An exposed phenylalanine lies among the strands of the binding site on this target, a DUF4178 domain-containing protein from Bacillota. Nonpolar side chains flank it, with charged residues and loops farther out.

Target sequence, possibly one domain of the full protein: MREMIRNRNSITEYGLHDSRIKKITLADDHLVFTVDKVFHYSKSGEEQGFEAEVIFTRCHLEDCWVLVYDGVLSEEKFSGQRIAMQDFIQQYNHQEFEIITELHNGYSTFFVGWLWKNKIPVSAQVEIFNFGEMIIRIGQQFF

Starting design, a 70-residue minibinder: MFKFANIPVVGVPSLESALEVLREMLRQTRAIRAALAEKDPDDPAVRHYENLERELEDAIADAERQIRAQ

Computed backbone of the complex, before any changes:
Amino acid sequence: MREMIRNRNSITEYGLHDSRIKKITLADDHLVFTVDKVFHYSKSGEEQGFEAEVIFTRCHLEDCWVLVYDGVLSEEKFSGQRIAMQDFIQQYNHQEFEIITELHNGYSTFFVGWLWKNKIPVSAQVEIFNFGEMIIRIGQQFF
Amino acid sequence: MFKFANIPVVGVPSLESALEVLREMLRQTRAIRAALAEKDPDDPAVRHYENLERELEDAIADAERQIRAQ
């Protein structure tokens, strides 16, 4: 596998739109997201998919949160819970998070999308703050 | 693939789609801040989402300028 540092202040050819977070683990101060794939978009617009992990270094769980809505996002009011990352990992270890939107600002990354409770999705937002890097470990190409 | 002020937006097919993403996120951020402030106006998270609202507003203004320049 190869690693690349994702500069969160710049445009990149790699994206996580439609990726699914399968597992979240903490190894020392590295918050590790096991995803089903990462996407690369060629200059001609062709989409390629790779095995991947997304790693946030120098990351503390108390700086990370997950908002889990009561339903699918269509409301003007927030109805749900703001959950500390440690509690989210413990409570939702069997559910996949489907990333629809990936946003960054400086030391923060936001994954907005769907938390799949069995076959029923709810809106959710992962908020990650870390002083280190965002690293994408890229493995075997699928397509 | 698009960057607006300090916010890169990834995985969208156009400037217009990126603007829609930013507007939706701003709407939800405002709703989250309002709900937190109603529960506890002194919660430090309120300021966090206020700051994010401001950054999203700047990004939206930048996206609107880029669309007008097309």
């Amino acid at each position: 596998m190869r690693e690349m540092i994702r500069n969160r202040n710049s445009i990149t050819e790699y994206g996580l739109h439609d990726s699914r977070i399968k597992k979240i683990t903490l190894a020392d101060d590295h918050l590790v997201f096991t995803v089903d794939k990462v996407f690369h978009y060629s200059k001609s617009g062709e989409e390629q998919g790779f095995e991947a992990e997304v790693i946030f270094t120098r990351c503390h769980l108390e700086d990370c949160w997950v908002l889990v809505y009561d339903g699918v996002l269509s409301e003007e009011k927030f109805s749900g819970q703001r959950i500390a990352m440690q509690d989210f990992i413990q409570q939702y270890n069997h559910q996949e998070f489907e990333i629809i939107t990936e946003l960054h600002n400086g030391y923060s990354t936001f994954f907005v999308g769907w938390l799949w409770k069995n076959k029923i999705p709810v809106s959710a937002q992962v908020e990650i703050f870390n002083f280190g890097e965002m690293i994408i470990r890229i493995g075997q190409q699928f397509f | 693939m698009f960057k607006f002020a300090n916010i890169p937006v990834v995985g969208v097919p156009s400037l217009e789609s990126a603007l829609e993403v930013l507007r939706e996120m701003l709407r939800q951020t405002r709703a989250i801040r309002a709900a937190l402030a109603e529960k506890d106006p002194d919660d430090p998270a309120v300021r966090h989402y206020e700051n994010l609202e401001r950054e999203l507003e700047d990004a939206i203004a930048d996206a609107e300028r880029q669309i007008r320049a097309q």

All structures and binding effects here are inferred by computation, and none is measured.

The binder's first helix lays M25 against that phenylalanine, target F110, and I32 against target L67 and F78. Its second helix presents Y49 and L52, while its strands meet target N9, E102 and H104. Each step makes one or more swaps in the template, the best design so far.

## Step 1: position 45

The model says A to L at position 45 greatly weakens the interface. Binder A45, in the second helix, only grazes target R82, and the leucine variant cannot be placed reliably. There may be too little room for a larger side chain. The starting design remains the template.

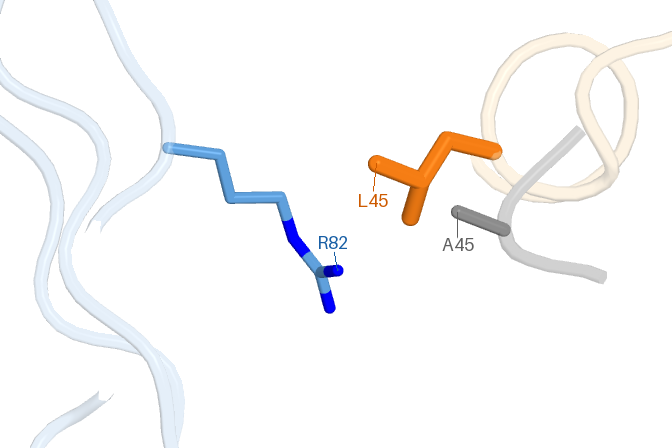
A to L at position 45 near target R82, with the old side chain gray, the new one orange and target residues blue. Here and below, any dashes link polar atoms that lie close in one sampled model; the description keeps to bonds found in a majority of the models.

## Step 2: position 49

Carrying Y to I at position 49, the binder is predicted to attach far less firmly. From the second helix, Y49 rests against target R82 and E127 and hydrogen-bonds to them. The variant has no dependable pose, plausibly because short, nonpolar isoleucine offers these charges no partner. Tyrosine stays.

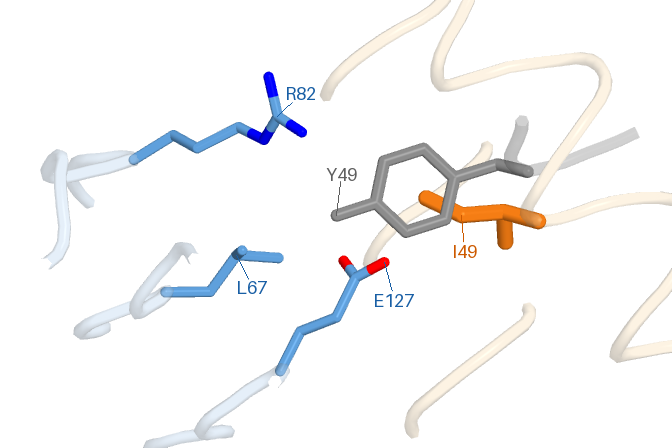
Y to I at position 49, with target L67, R82 and E127.

## Step 3: position 52

With L to K at position 52, the modelled binder may well bind far less avidly. L52, also in the second helix, covers target F110, and with lysine no convincing complex emerges. Burying a charge against the ring is a likely cost, and the swap is dropped.

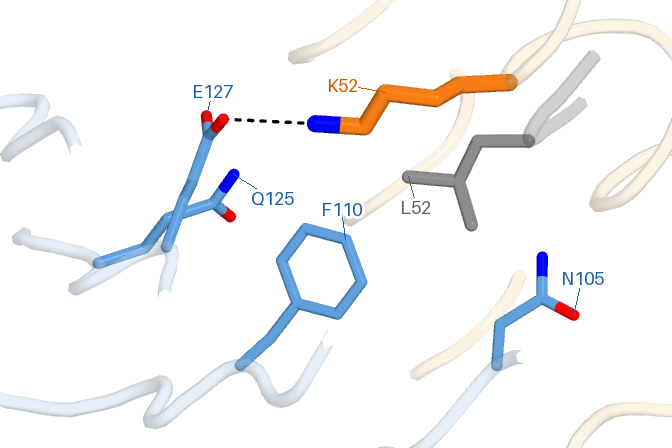
L to K at position 52, with target N105, F110, Q125 and E127.

## Step 4: positions 1, 11 and 28

The computed verdict on M to W at position 1, G to I at position 11 and Q to E at position 28 is probably a far worse binder. In the template, loop residue M1 brushes target I11 and T12, loop residue G11 brushes target H17, and Q28 in the first helix leans on target L73. The variant's placement is uncertain, so no single swap can be blamed. None is kept.

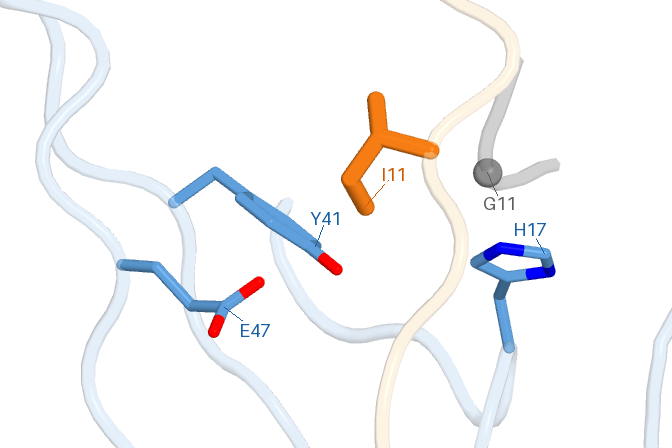
G to I at position 11, with the variant laid onto the earlier pose near target H17, Y41 and E47.

## Step 5: position 28

In simulations of the complex, the variant with Q to R at position 28 is predicted to bind more favorably than the template. The side chain trades contact with target L73 for target V112. Arginine's long hydrocarbon stem probably reaches this nonpolar strand surface more easily. R28 joins the template.

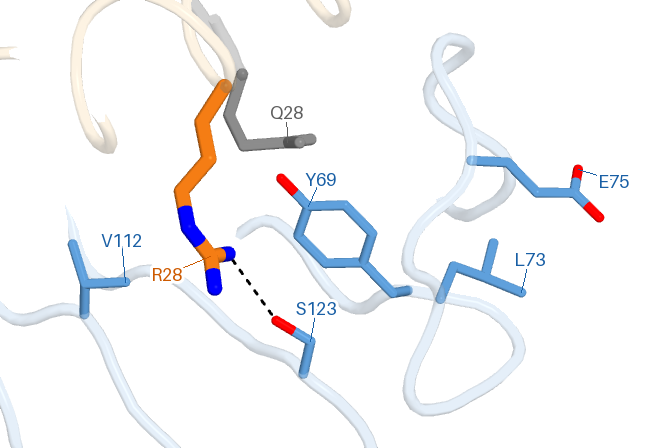
Q to R at position 28, with target Y69, L73, E75, V112 and S123.

## Step 6: positions 22, 25 and 28

The model says L to F at position 22, M to A at position 25 and R to D at position 28 together weaken the interface severely. Along the binder's first helix, L22 skims target L103, M25 covers target L103, F110 and V112, and R28 also meets V112. The variant finds no reliable pose. Shortening M25 and R28 could uncover this nonpolar patch, though the swaps cannot be judged separately. The template stands.

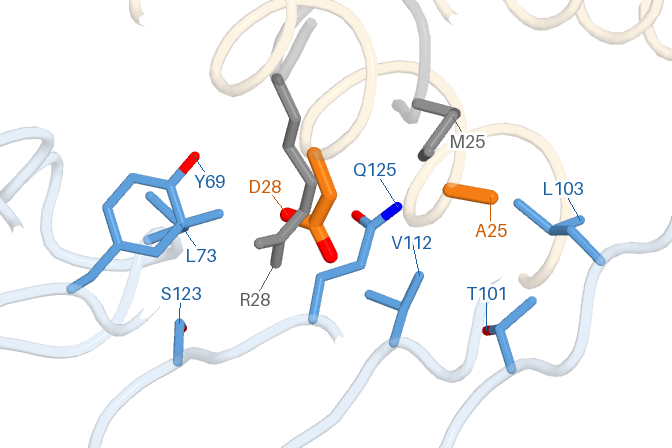
R to D at position 28 and M to A at position 25, with target residues including L73, L103 and V112.

## Step 7: positions 1, 6 and 25

Carrying M to Q at position 1, N to G at position 6 and M to F at position 25, the binder is expected to attach more firmly. Where M1 lies against target S10 and I11, Q1 meets I11 and T12 and hydrogen-bonds to the T12 backbone. Binder loop residue N6 hardly reaches target H104, N105 and G106, whereas the G6 backbone bonds to target N9, which binder P8 now also touches.

F25 keeps methionine's contacts with target L103, F110 and V112 and adds Q125. A broad ring plausibly suits this patch, but the credit belongs to the swaps jointly, and all enter the template.

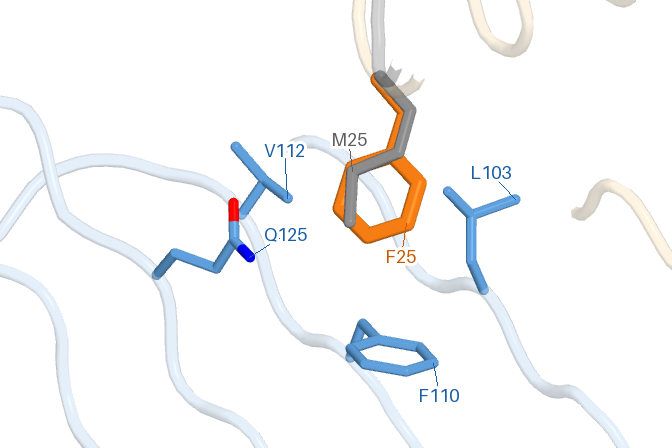
M to F at position 25, with target L103, F110, V112 and Q125.

## Step 8: position 28

With R to V at position 28, the binder may well bind far less avidly, the model predicts. In this template R28 touches target L73 and V112 and hydrogen-bonds to S123, while valine reaches only Y69 and L73. Binder A35 and L36 also leave target F78 and R82, and G6 loses its bond to target N9. Gains at target T101 and E102 apparently cannot offset the lost reach. R28 stays.

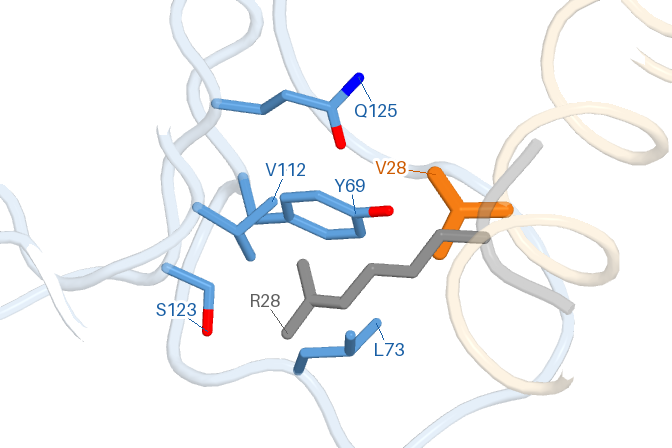
R to V at position 28, with target Y69, L73, V112, S123 and Q125.

## Step 9: position 3

In simulations, the variant with K to R at position 3 is predicted to bind less favorably than the template. This first-strand residue keeps its hydrogen bond to the target N9 backbone but loses contact with target I11. Contacts elsewhere with target T12, N9 and S123 also lapse. The charge is unchanged, so arginine's broader tip may be the problem. K3 is retained.

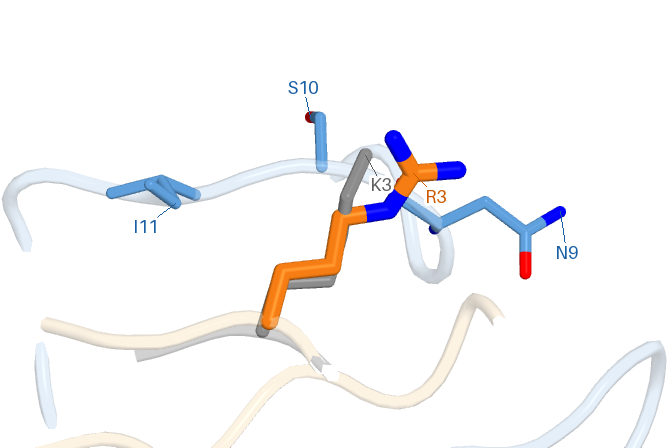
K to R at position 3, with target N9, S10 and I11.

## Step 10: position 32

The prediction for I to L at position 32 is probably a neutral change. Either side chain sits against target L67 and F78, and leucine also reaches R82. Hydrogen bonds appear elsewhere, to target R6, E102 and H104, without a clear benefit. Similar nonpolar bulk seems to serve equally well, and I32 stays.

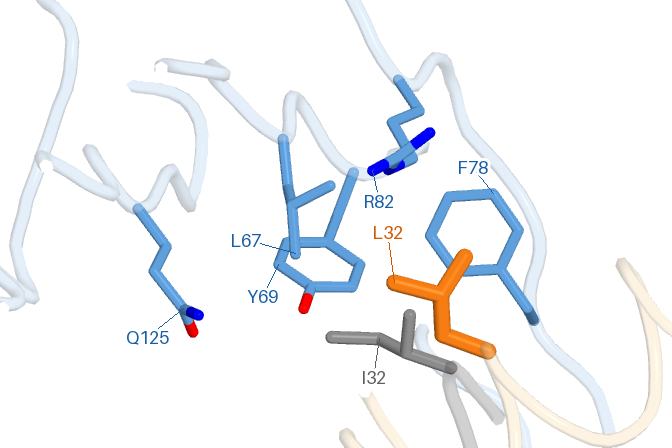
I to L at position 32, with target L67, Y69, F78, R82 and Q125.

## Step 11: position 24

The model says E to A at position 24 leaves the interface about as strong. E24, in the first helix, has no lasting target contact, and alanine merely grazes target E75, suggesting a peripheral position. Binder Q1 slips off target T12 at no evident cost. The template is unchanged.

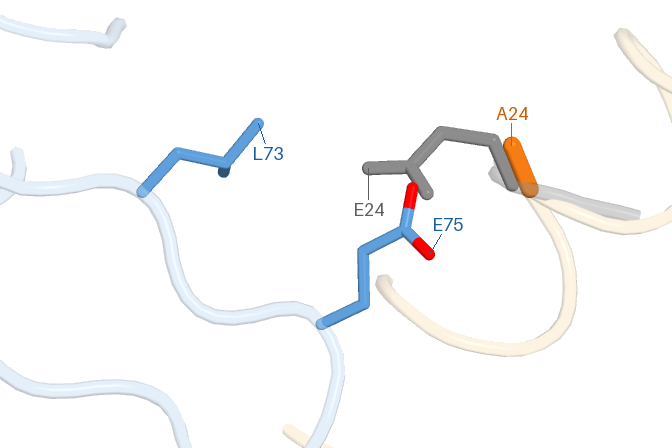
E to A at position 24, with target L73 and E75.

## Step 12: position 10

Carrying V to P at position 10, the binder is predicted to attach about as firmly. V10, in the second strand, rests on target E102, while proline has no steady partner. Hydrogen bonds from binder G6 to target N9 and binder R28 to target S123 also go. The contacts do not explain this tolerance. V10 stays.

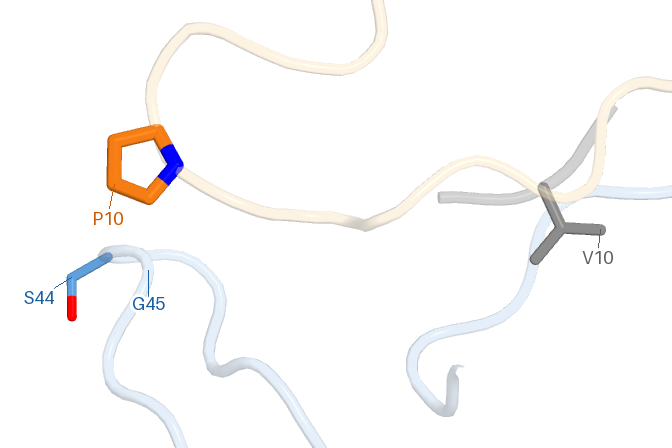
V to P at position 10, with the old binder laid onto the new pose near target S44 and G45.

## Step 13: positions 31, 45 and 49

With A to M at position 31, A to S at position 45 and Y to K at position 49, the modelled binder may well bind far less avidly. Position 31, in the first helix, shifts from target K77 to F78, and S45 turns a glancing contact with target R82 into a hydrogen bond. K49 replaces tyrosine's contacts at target R82 and E127 with a salt bridge to E127, while binder F25 loses target Q125. The new contacts look reasonable and reveal no culprit. All the swaps are dropped.

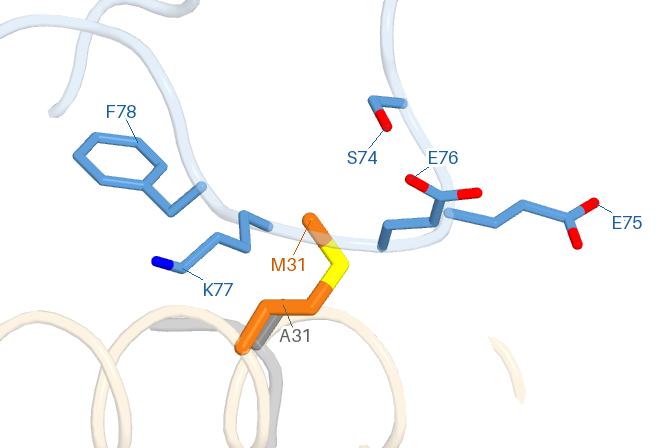
A to M at position 31, with target S74, E75, E76, K77 and F78.

## Step 14: position 1

The computed verdict on Q to L at position 1 is probably a worse binder. Q1 lies against target I11 and T12 and bonds to the T12 backbone, whereas leucine scarcely reaches T12. Binder G6 and P8 also lose contacts around target R8 and N9. A polar side chain may help seat the binder against this loop. Q1 remains.

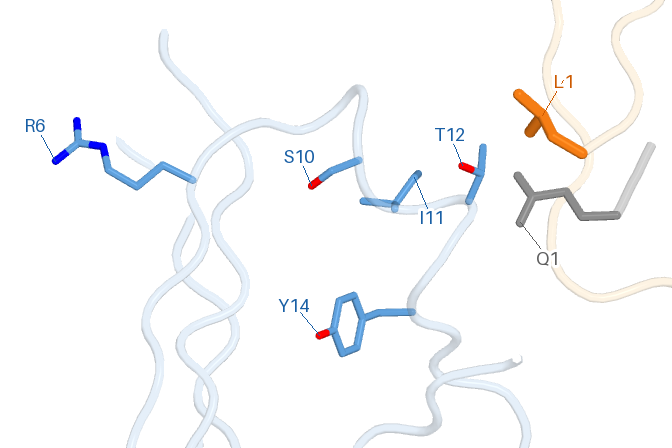
Q to L at position 1, with target R6, S10, I11, T12 and Y14.

## Step 15: position 8

In simulations, the variant with P to Y at position 8 is computed to bind more favorably than the template. P8, in the second strand, touches target R8, N9, S10 and H104. Tyrosine lies along R8 and N9, hydrogen-bonds to N9 and the R8 backbone, and pairs backbone to backbone with H104, as binder V10 now does with target E102.

Binder Q1 moves from target T12 to R6 and S10, and binder K3 loses its bond to target N9. Tyrosine's ring and hydroxyl, on a backbone better suited to a strand, probably outweigh the losses. Y8 joins the template.

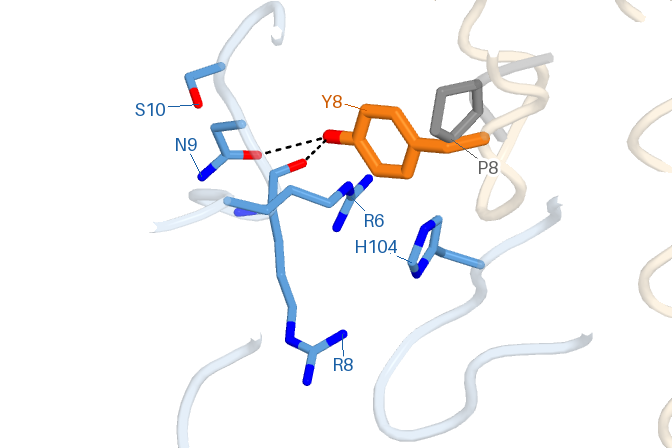
P to Y at position 8, with target R6, R8, N9, S10 and H104.

## Step 16: position 21

The model says V to T at position 21 leaves binding essentially intact. V21, in the first helix, touches target L103, while threonine just brushes T101, and binder R28 regains its bond to target S123. This edge of the nonpolar patch seems to accept a similarly sized polar residue. The template keeps V21.

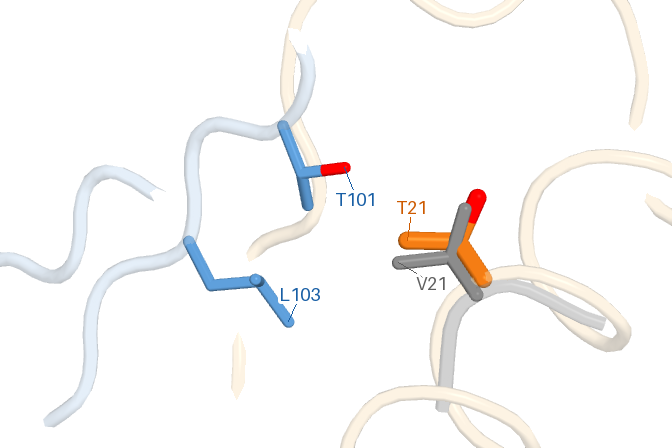
V to T at position 21, with target T101 and L103.

## Step 17: position 32

Carrying I to L at position 32, now alongside Y8, the binder is expected to attach with about equal firmness. Leucine again adds target R82 to L67 and F78. Binder R28 gains target Y69 and S123, while Y8 loses its bond to the target R8 backbone. The isomers appear interchangeable here, and I32 stays.

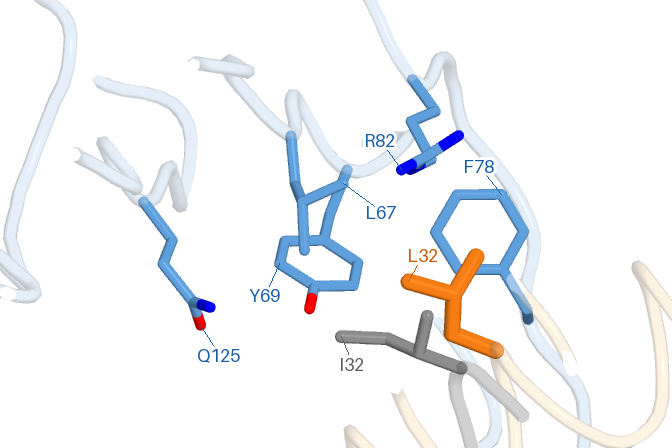
I to L at position 32, with target L67, Y69, F78, R82 and Q125.

## Step 18: position 49

With Y to K at position 49 alone, the modelled binder may well bind just as before. A salt bridge to target E127 seems to compensate for tyrosine's packing and hydrogen bonds at R82 and E127. Among other shifts, binder F25 again loses target Q125. This points toward position 31, position 45 or the combination as the trouble in step 13, although the template has since changed. Y49 is kept.

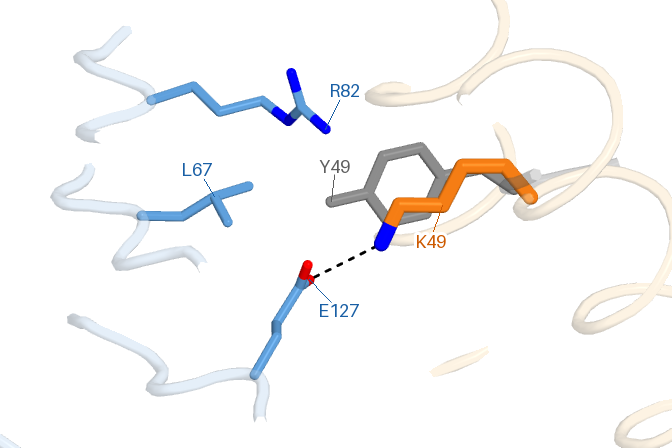
Y to K at position 49, with target L67, R82 and E127.

## Step 19: position 1

The prediction for Q to H at position 1 is probably a neutral change. Histidine keeps contact with target I11 but lacks glutamine's bonds to target R6 and S10. Binder Y8 loses its bond to target R8 yet settles against H104, and binder R28 bonds to target S123, so the shifts may cancel. Q1 stays.

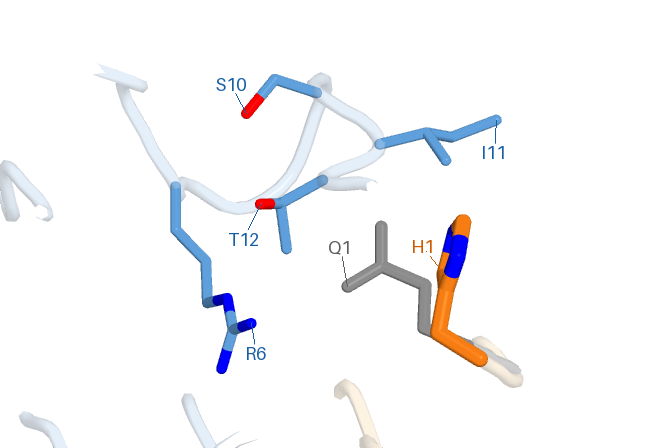
Q to H at position 1, with target R6, S10, I11 and T12.

## What the target wants

The best design overall comes from step 15: QFKFAGIYVVGVPSLESALEVLREFLRRTRAIRAALAEKDPDDPAVRHYENLERELEDAIADAERQIRAQ

It carries Q1, G6, Y8, F25 and R28, and is predicted to bind far better than the start, with a confidently modelled interface.

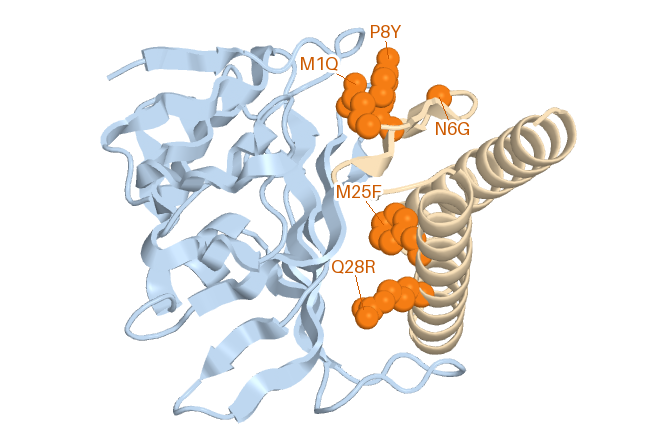
The final complex, with the target pale blue, the binder pale orange and side chains that differ from the start as orange spheres.

The predictions favor nonpolar cover for target L103, F110 and V112, supplied by binder F25 and L52, although F25 is never tested alone. Beside them, position 28 does best with the reach of arginine, and position 32 takes isoleucine or leucine against target L67 and F78. Position 49 appears to need a long side chain that can bond to target E127, either tyrosine or lysine.

Along the target loop from R6 to T12, the predictions favor tyrosine at binder position 8, lysine at 3, and glutamine or histidine at 1, with the second strand paired to target E102 and H104. Binder positions 10, 21 and 24 tolerate the swaps tried.

The predictions argue against leucine at binder positions 1 and 45, arginine at 3, valine at 28, isoleucine at 49 and lysine at 52. Acidic residues at 28 and alanine at 25 are also suspect, though they appear only alongside other swaps.